# A nanobody against a Brevundimonas HigA family protein

A phenylalanine on one of the target's helices stood out at this largely helical site, with several nanobody side chains gathered around it. The target was a HigA family addiction module antidote protein from Brevundimonas, possibly a single domain of it. All structures and binding outcomes here were computed, not measured.

Target sequence: MKRVVYPDRIQYRWTETDQVAKLAFPAHPGEIIRDEVLPAFGLSIVEVADALNVARPGFNNMLNGKRALTHEMALKIEAAFGVSAEMLTVAQNEYDLARARSRAREITAGIRKRAPFAA

Starting nanobody: QVQLQESGGGLVQAGGSLRLSCVASGRSVSDNLMVWFRQAPGKERKFVAAIMTDIINYAESVKGRFTISRDNAKNTVHLQMNSLKPEDTAVYYCHSIDFRRGASYWGKGTQVTVSS

The two are predicted to dock like this:
Amino acid sequence: MKRVVYPDRIQYRWTETDQVAKLAFPAHPGEIIRDEVLPAFGLSIVEVADALNVARPGFNNMLNGKRALTHEMALKIEAAFGVSAEMLTVAQNEYDLARARSRAREITAGIRKRAPFAA
Amino acid sequence: QVQLQESGGGLVQAGGSLRLSCVASGRSVSDNLMVWFRQAPGKERKFVAAIMTDIINYAESVKGRFTISRDNAKNTVHLQMNSLKPEDTAVYYCHSIDFRRGASYWGKGTQVTVSS
């Protein structure tokens, strides 16, 4: 049976400094779903995992940012919530690129810049 | 950067109506989760209403009296508040969650005061 959870029973934890935003590091889309979407619509992780026909441990890992939000998952979430699968996959790509950029010096070690037409 | 500006608050008698607007600038918020919160003096911010795509949710205390809507052409979210009660008195805040950028934004708030 679906539990109806109305958000006035869900307390958002706001930092005492509203000037602290996630401007320098995009959040994993799973974490946004966990922290913003599920509470805003009063949904539990169990309800959503069941509705998406996905195993709970893997779904939890995605919500915790431990696994990527895949294209298949994006389509399932689109079917359930109407959130664009393209938007979700872009969000995952932005997160992945931001993490790679934090390691850019290591990743690009030894790479030499080439002239634009050197092909 | 997105900036959010609420408007439409004021003083109204119980039973009256107000229409709040949240105008976004900087970027389109048409794909964002948009949420209204309210905060009474000395209390925590409480959820009022949310809209994302075609999905809408309301706090039980406002269901049937408040209507959230979106005007993407004007990059604006509205909260129509009918049958206002003194307990609706609060500062109302607009909150926007940008999935693509993993960021969220708050407006400065607009005061709503409902006199008995």
């Amino acid at each position: 049976m679906k539990r109806v959870v109305y958000p006035d029973r869900i307390q958002y934890r706001w930092t005492e400094t509203d000037q602290v935003a996630k401007l320098a590091f995009p959040a994993h889309p799973g974490e946004i779903i966990r922290d913003e979407v599920l509470p805003a619509f009063g949904l539990s992780i169990v309800e959503v995992a069941d509705a998406l026909n996905v195993a709970r441990p893997g779904f939890n890992n995605m919500l915790n940012g431990k696994r990527a939000l895949t294209h298949e998952m994006a389509l399932k979430i689109e079917a359930a919530f109407g959130v664009s699968a393209e938007m979700l996959t872009v969000a995952q790509n932005e997160y992945d690129l931001a993490r790679a950029r934090s390691r850019a010096r290591e990743i690009t070690a030894g790479i030499r810049k080439r002239a634009p037409f050197a092909a | 950067q997105v900036q959010l500006q609420e408007s439409g608050g004021g003083l109204v008698q119980a039973g009256g109506s107000l229409r709040l607007s949240c105008v976004a600038s900087g970027r389109s918020v048409s794909d964002n989760l948009m949420v209204w919160f309210r905060q009474a003096p000395g209390k925590e911010r409480k959820f009022v209403a949310a809209i994302m795509t075609d999905i809408i949710n309301y706090a039980e205390s406002v269901k049937g009296r408040f209507t959230i809507s979106r005007d993407n052409a004007k990059n604006t979210v509205h909260l129509q508040m009918n049958s206002l009660k003194p307990e609706d008195t609060a500062v109302y805040y607009c909150h926007s969650i940008d999935f693509r950028r993993g960021a969220s934004y708050w407006g400065k708030g607009t005061q709503v005061t409902v006199s008995s």

Numbering runs sequentially along each chain, without an antibody scheme. Residues belong to the binder unless marked as the target's. Each candidate was made from, and compared with, the best design so far, called the baseline.

## CDR2 and CDR3 on the target's helices

The first candidate was M52Y in CDR2, where methionine lay against target V37, F41 and V83. The prediction: probably a far worse binder. No reliable pose emerged, suggesting that a rigid ring could not fit where the flexible chain had.

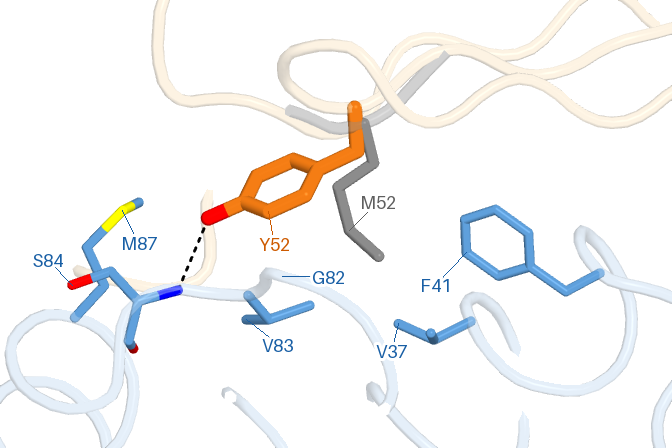
M52Y near target V37, F41 and V83, with the old side chain gray, the new one orange and target residues blue. The close-ups each come from a single predicted structure, whose polar contacts are dashed; some don't hold up in repeat predictions, and the text doesn't count them.

R101W replaced a CDR3 arginine that only grazed target P26. This variant was predicted to bind about as well as the baseline. Tryptophan made the same marginal contact, so its large ring apparently found little use.

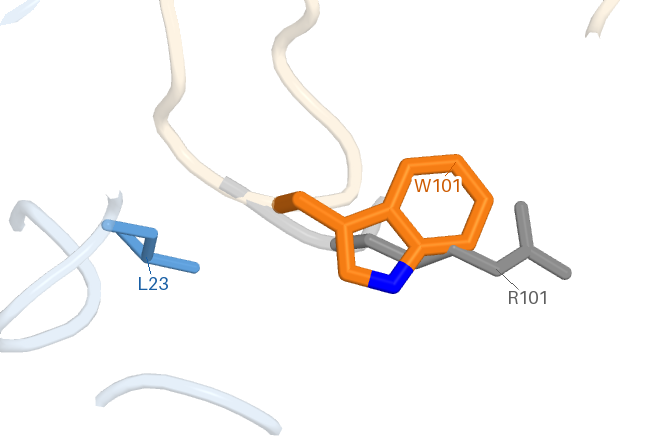
R101W beside target L23.

I55F changed a CDR2 isoleucine resting on target F41 and F81. In the model, it looked like a wash. Phenylalanine kept both partners, and one nonpolar side chain seemed to serve as well as the other.

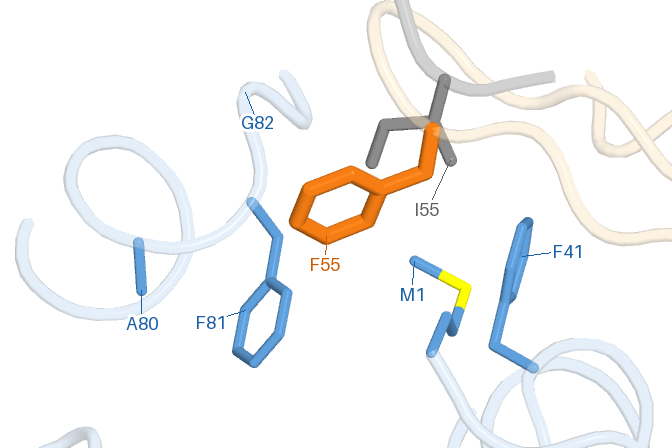
I55F with target F41, A80 and F81.

D98Y altered a CDR3 aspartate with no stable contact to the target. The prediction: probably a better binder, and it became the baseline. Tyrosine only brushed target I32, but R100 gained a salt bridge to target E94, and R101 a hydrogen bond to the same residue involving the backbone. The benefit may have been indirect, with loss of the negative charge freeing the loop to approach that glutamate.

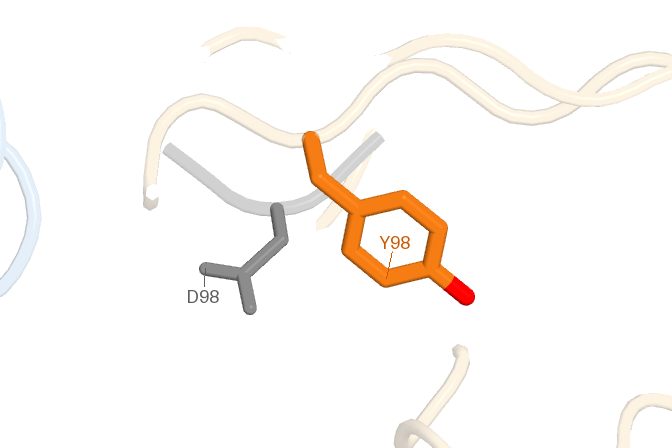
D98Y, with no target residue close enough to be drawn.

G102Q and Y105S came together in CDR3, where the glycine skimmed target A27 and I32 and the tyrosine leaned on target A21. The pair was predicted to bind more weakly and was dropped. Neither new residue held a contact, and F99 lost target P29, although Y98 gained target M87. Either the glycine's flexibility or the tyrosine's packing could have been missed.

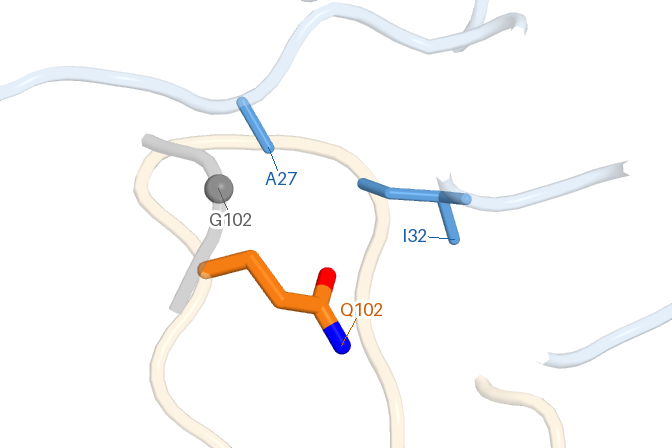
G102Q near target A27 and I32.

## CDR1 and the edges of the site

D31E and N32D were paired in CDR1. D31 had barely reached target M87, and N32 had no lasting contact. The double edit looked like an improvement in the model and was carried forward. E31 hydrogen-bonded to the backbone and side chain of target S84 and packed against target M87, while D32 made no steady contact. Y98 settled on target M87 and R101 on target P26, though R101 lost its bond to target E94. Glutamate's longer reach was a plausible cause, but neither edit was tested alone.

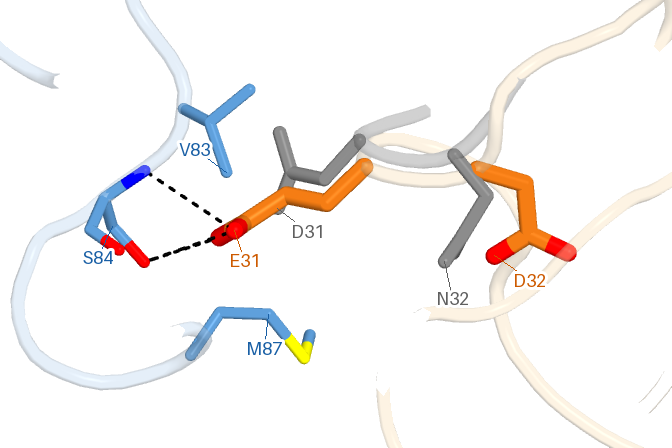
D31E and N32D near target V83, S84 and M87.

A103F enlarged a CDR3 alanine that had no consistent partner on the target. The prediction: probably a neutral change. The ring just skimmed target A21 and L23, presumably burying too little surface to matter.

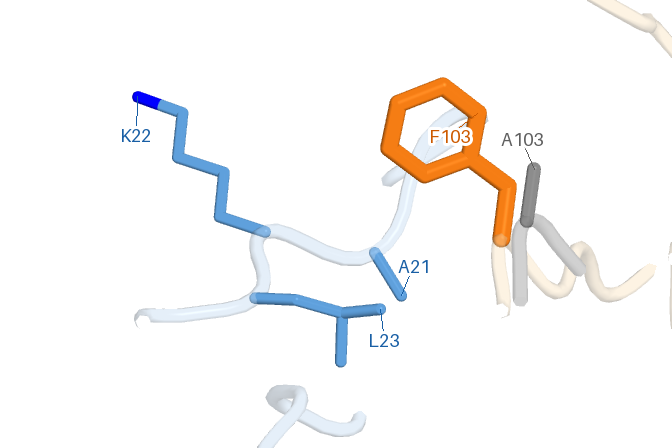
A103F beside target A21, K22 and L23.

## CDR2 around target F41

N57R replaced an asparagine that hydrogen-bonded to the backbone of target A40 and packed against target F41. The variant was predicted to be a worse binder than the baseline. Arginine kept both interactions and added target P7 and G42, so the contacts did not explain the decline.

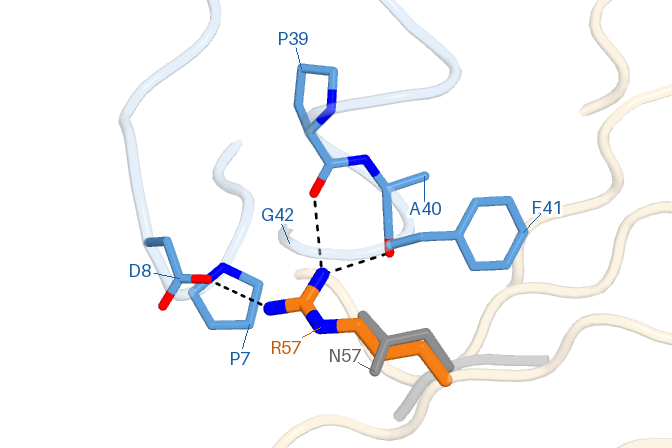
N57R with target P7, A40, F41 and G42.

I55T put threonine in place of the isoleucine on target F41 and F81. Computationally, it looked like a long step backward. The model could not place the binder with confidence. A smaller, polar side chain probably covered these aromatic rings poorly, whereas nonpolar phenylalanine had been tolerated.

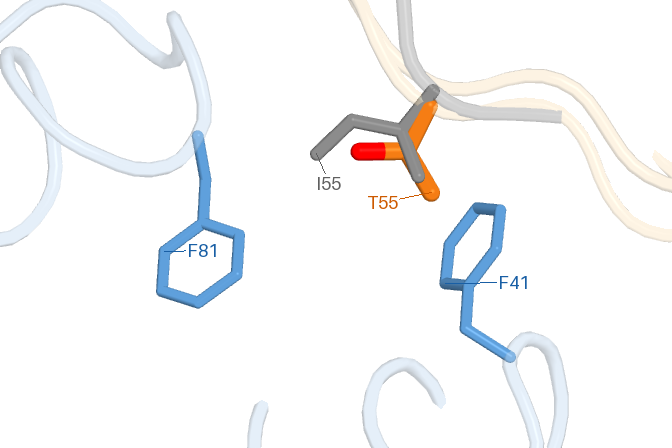
I55T laid onto the earlier design's pose, with target F41 and F81.

M52Y returned alongside Y98D, removing the methionine on target V37, F41 and V83 and the tyrosine on target M87. The prediction: probably a much worse binder. Again there was no dependable pose. M52Y had done that alone, so the cost of restoring aspartate could not be separated out.

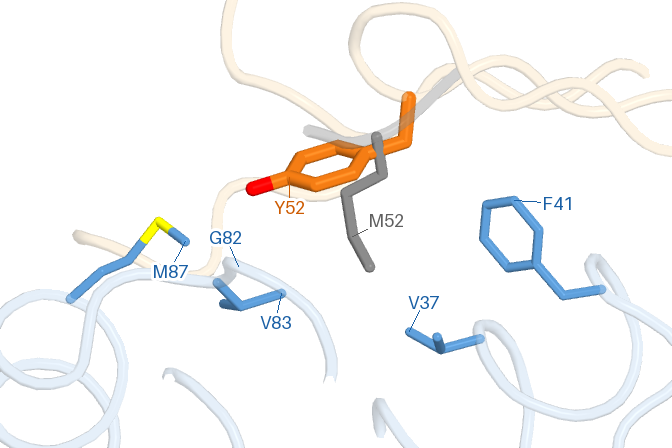
M52Y among target V37, F41, V83 and M87.

I55Y revisited the isoleucine lying against target F41 and F81. Its predicted binding was weaker than the baseline's. Tyrosine kept those partners, packed on target A80 and hydrogen-bonded to its backbone, but the pose shifted. Since phenylalanine had been neutral on an earlier baseline, the hydroxyl was the likely problem, perhaps forming its bond at the expense of the overall fit.

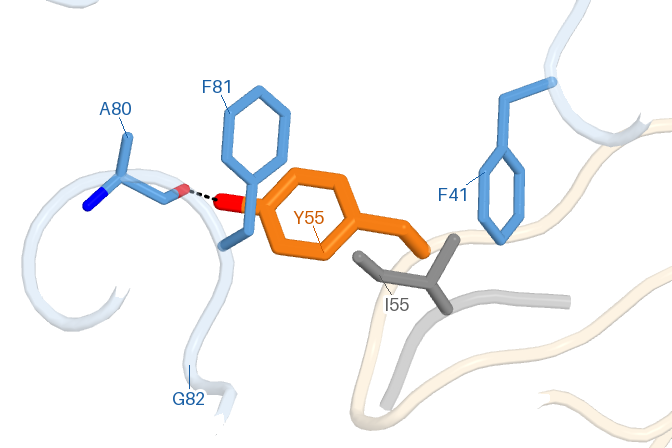
I55Y with target F41, A80, F81 and G82.

## The hydrophobic core and its rim

R100W replaced the CDR3 arginine that lay along target M87, V90 and E94 and formed a salt bridge with that glutamate. In the model, it looked like a major setback. Tryptophan retained only packing against target E94. Arginine probably suited this spot because its chain could cover nonpolar surface while its tip paired with the acid.

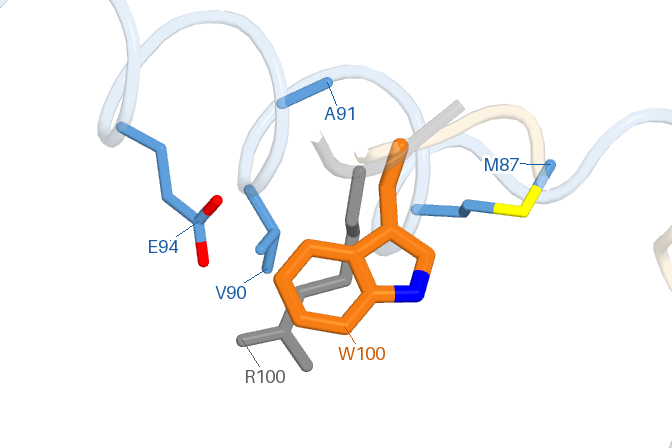
R100W with target M87, V90, A91 and E94.

F99Y added a hydroxyl to the CDR3 ring nestled among target I32, I33, V37, V83, M87 and L88. The prediction: probably a worse binder. Those contacts remained and R100 gained target A91, but the pose moved. Burying a hydroxyl in such a nonpolar pocket likely carried a cost.

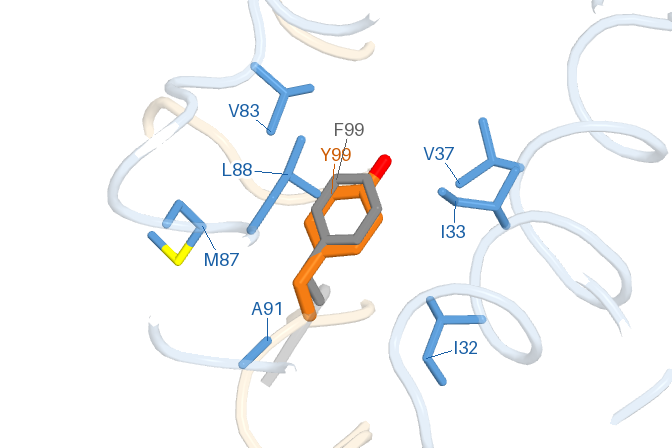
F99Y among target I32, I33, V37, V83, M87 and L88.

M52N put asparagine in place of the methionine against target V37, F41 and V83. The variant was predicted to bind far more weakly than the baseline, and it had no reliable pose. Taken with tyrosine, this short, polar replacement suggested that the position needed a flexible, nonpolar chain of about methionine's size.

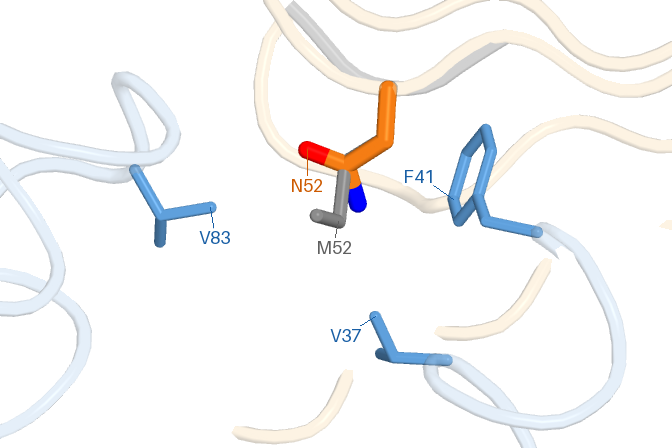
M52N laid onto the earlier design's pose, with target V37, F41 and V83.

H95I changed a histidine at the base of CDR3 that had no steady contact with the target. The computed result looked like a large step backward. Isoleucine made no stable contact either, but the pose shifted and R101 lost target P26. The histidine may have supported the loop's shape, though the contacts alone could not establish that.

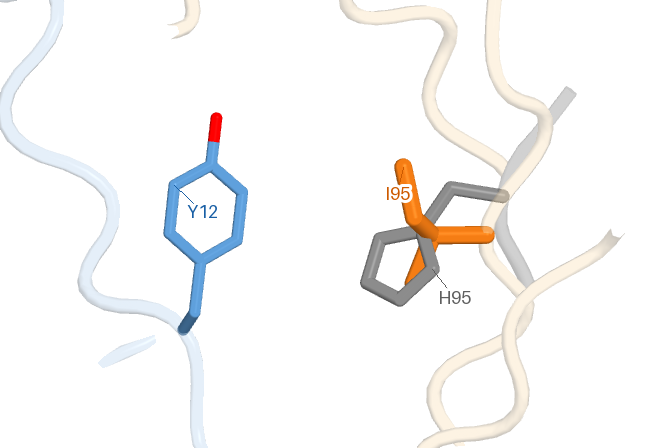
H95I near target Y12.

F99W enlarged the ring in the pocket of target I32, I33, V37, V83, M87 and L88. The prediction: probably a better binder, and it became the baseline. Tryptophan met the same residues in a shifted pose. Its broader, mostly nonpolar ring system may have filled the pocket more fully without bringing in tyrosine's hydroxyl.

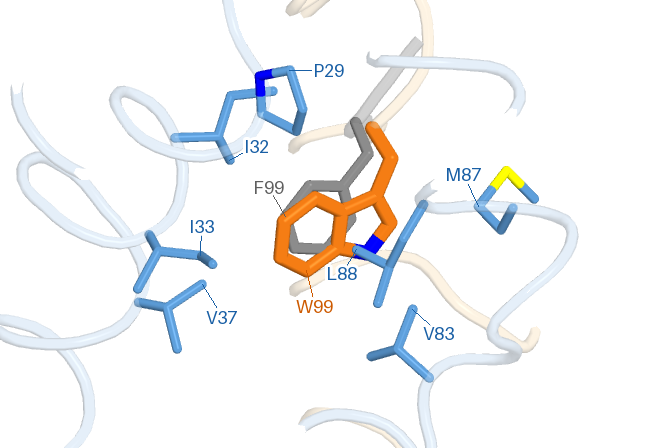
F99W among target P29, I32, I33, V37, V83, M87 and L88.

R100Y and R101F made both CDR3 arginines aromatic. R100 had salt-bridged to target E94 and packed on target M87 and V90, while R101 lay on target L23 and P26 and shared a backbone hydrogen bond with target A27. The variant was predicted to be a worse binder than the baseline. Y100 touched target V90 and E94, and F101 touched target P26 and E94, but the salt bridge and backbone bond were gone. Losing the charge at position 100 fitted the R100W result, although either edit could have contributed.

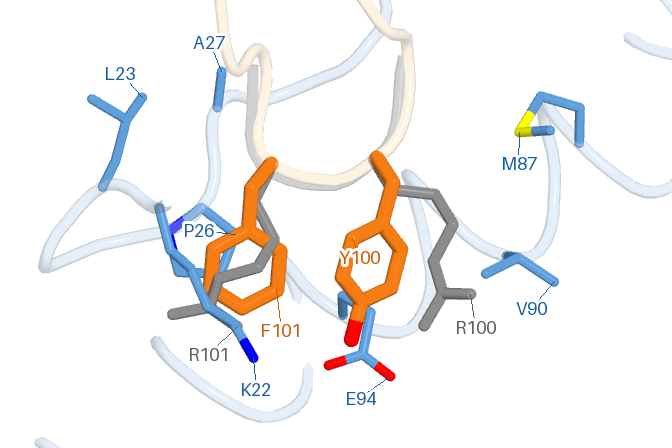
R100Y and R101F with target L23, P26, A27, M87, V90 and E94.

I51V trimmed a CDR2 isoleucine that scarcely touched target F41. In the model, it looked like a wash, and it was not kept. Valine's contact was equally faint, while the pose shifted and framework F47 gained target A40. The lost carbon probably mattered little to the interface.

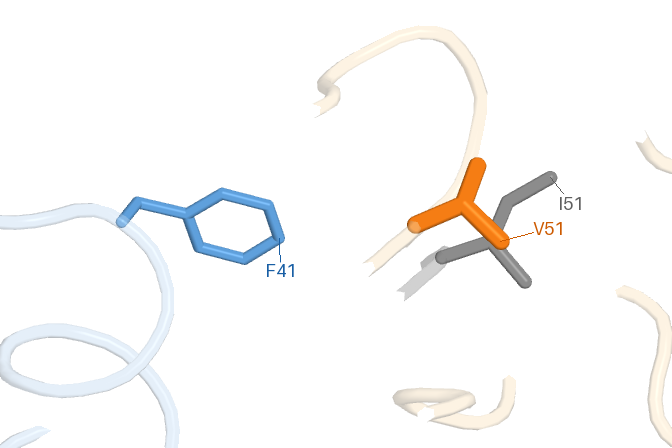
I51V beside target F41.

## The resulting interface

The best design was the F99W candidate, which also carried D98Y, D31E and N32D. It was predicted to bind far better than the starting nanobody, with a confidently modelled interface.

Final nanobody: QVQLQESGGGLVQAGGSLRLSCVASGRSVSEDLMVWFRQAPGKERKFVAAIMTDIINYAESVKGRFTISRDNAKNTVHLQMNSLKPEDTAVYYCHSIYWRRGASYWGKGTQVTVSS

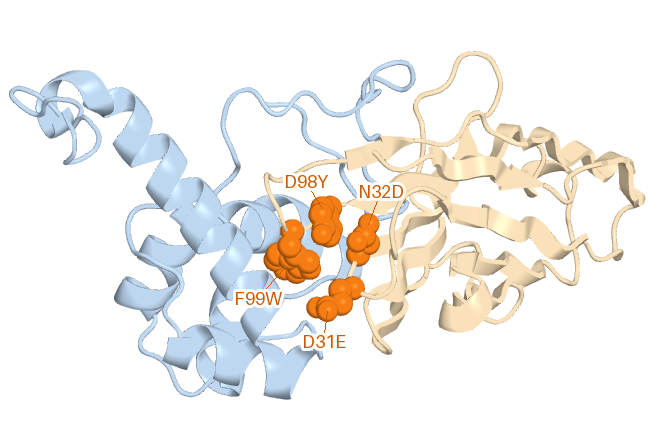
The whole final complex, with the target pale blue, the binder pale orange and side chains that differ from the start as orange spheres.

## What the target wants from a binder

The predictions favored a nonpolar core. Tryptophan did best at position 99, in the pocket around target I32, I33, V37 and L88. Around target F41, they favored methionine at 52 and isoleucine or phenylalanine at 55, with L33 and A50 also packing there.

At the rim, they favored arginine at 100 facing target E94, asparagine at 57 on the backbone of target A40, and tyrosine over aspartate at 98. E31 bonded to target S84, though its predicted benefit was seen only together with D32.

The predictions argued against hydroxyls at 55 or 99, tyrosine or asparagine at 52, arginine at 57 and aromatic rings at 100. They also favored keeping H95, despite its lack of steady target contact, and leaving the G102 and Y105 pair intact. Large rings added singly at 101 or 103 brought no predicted gain.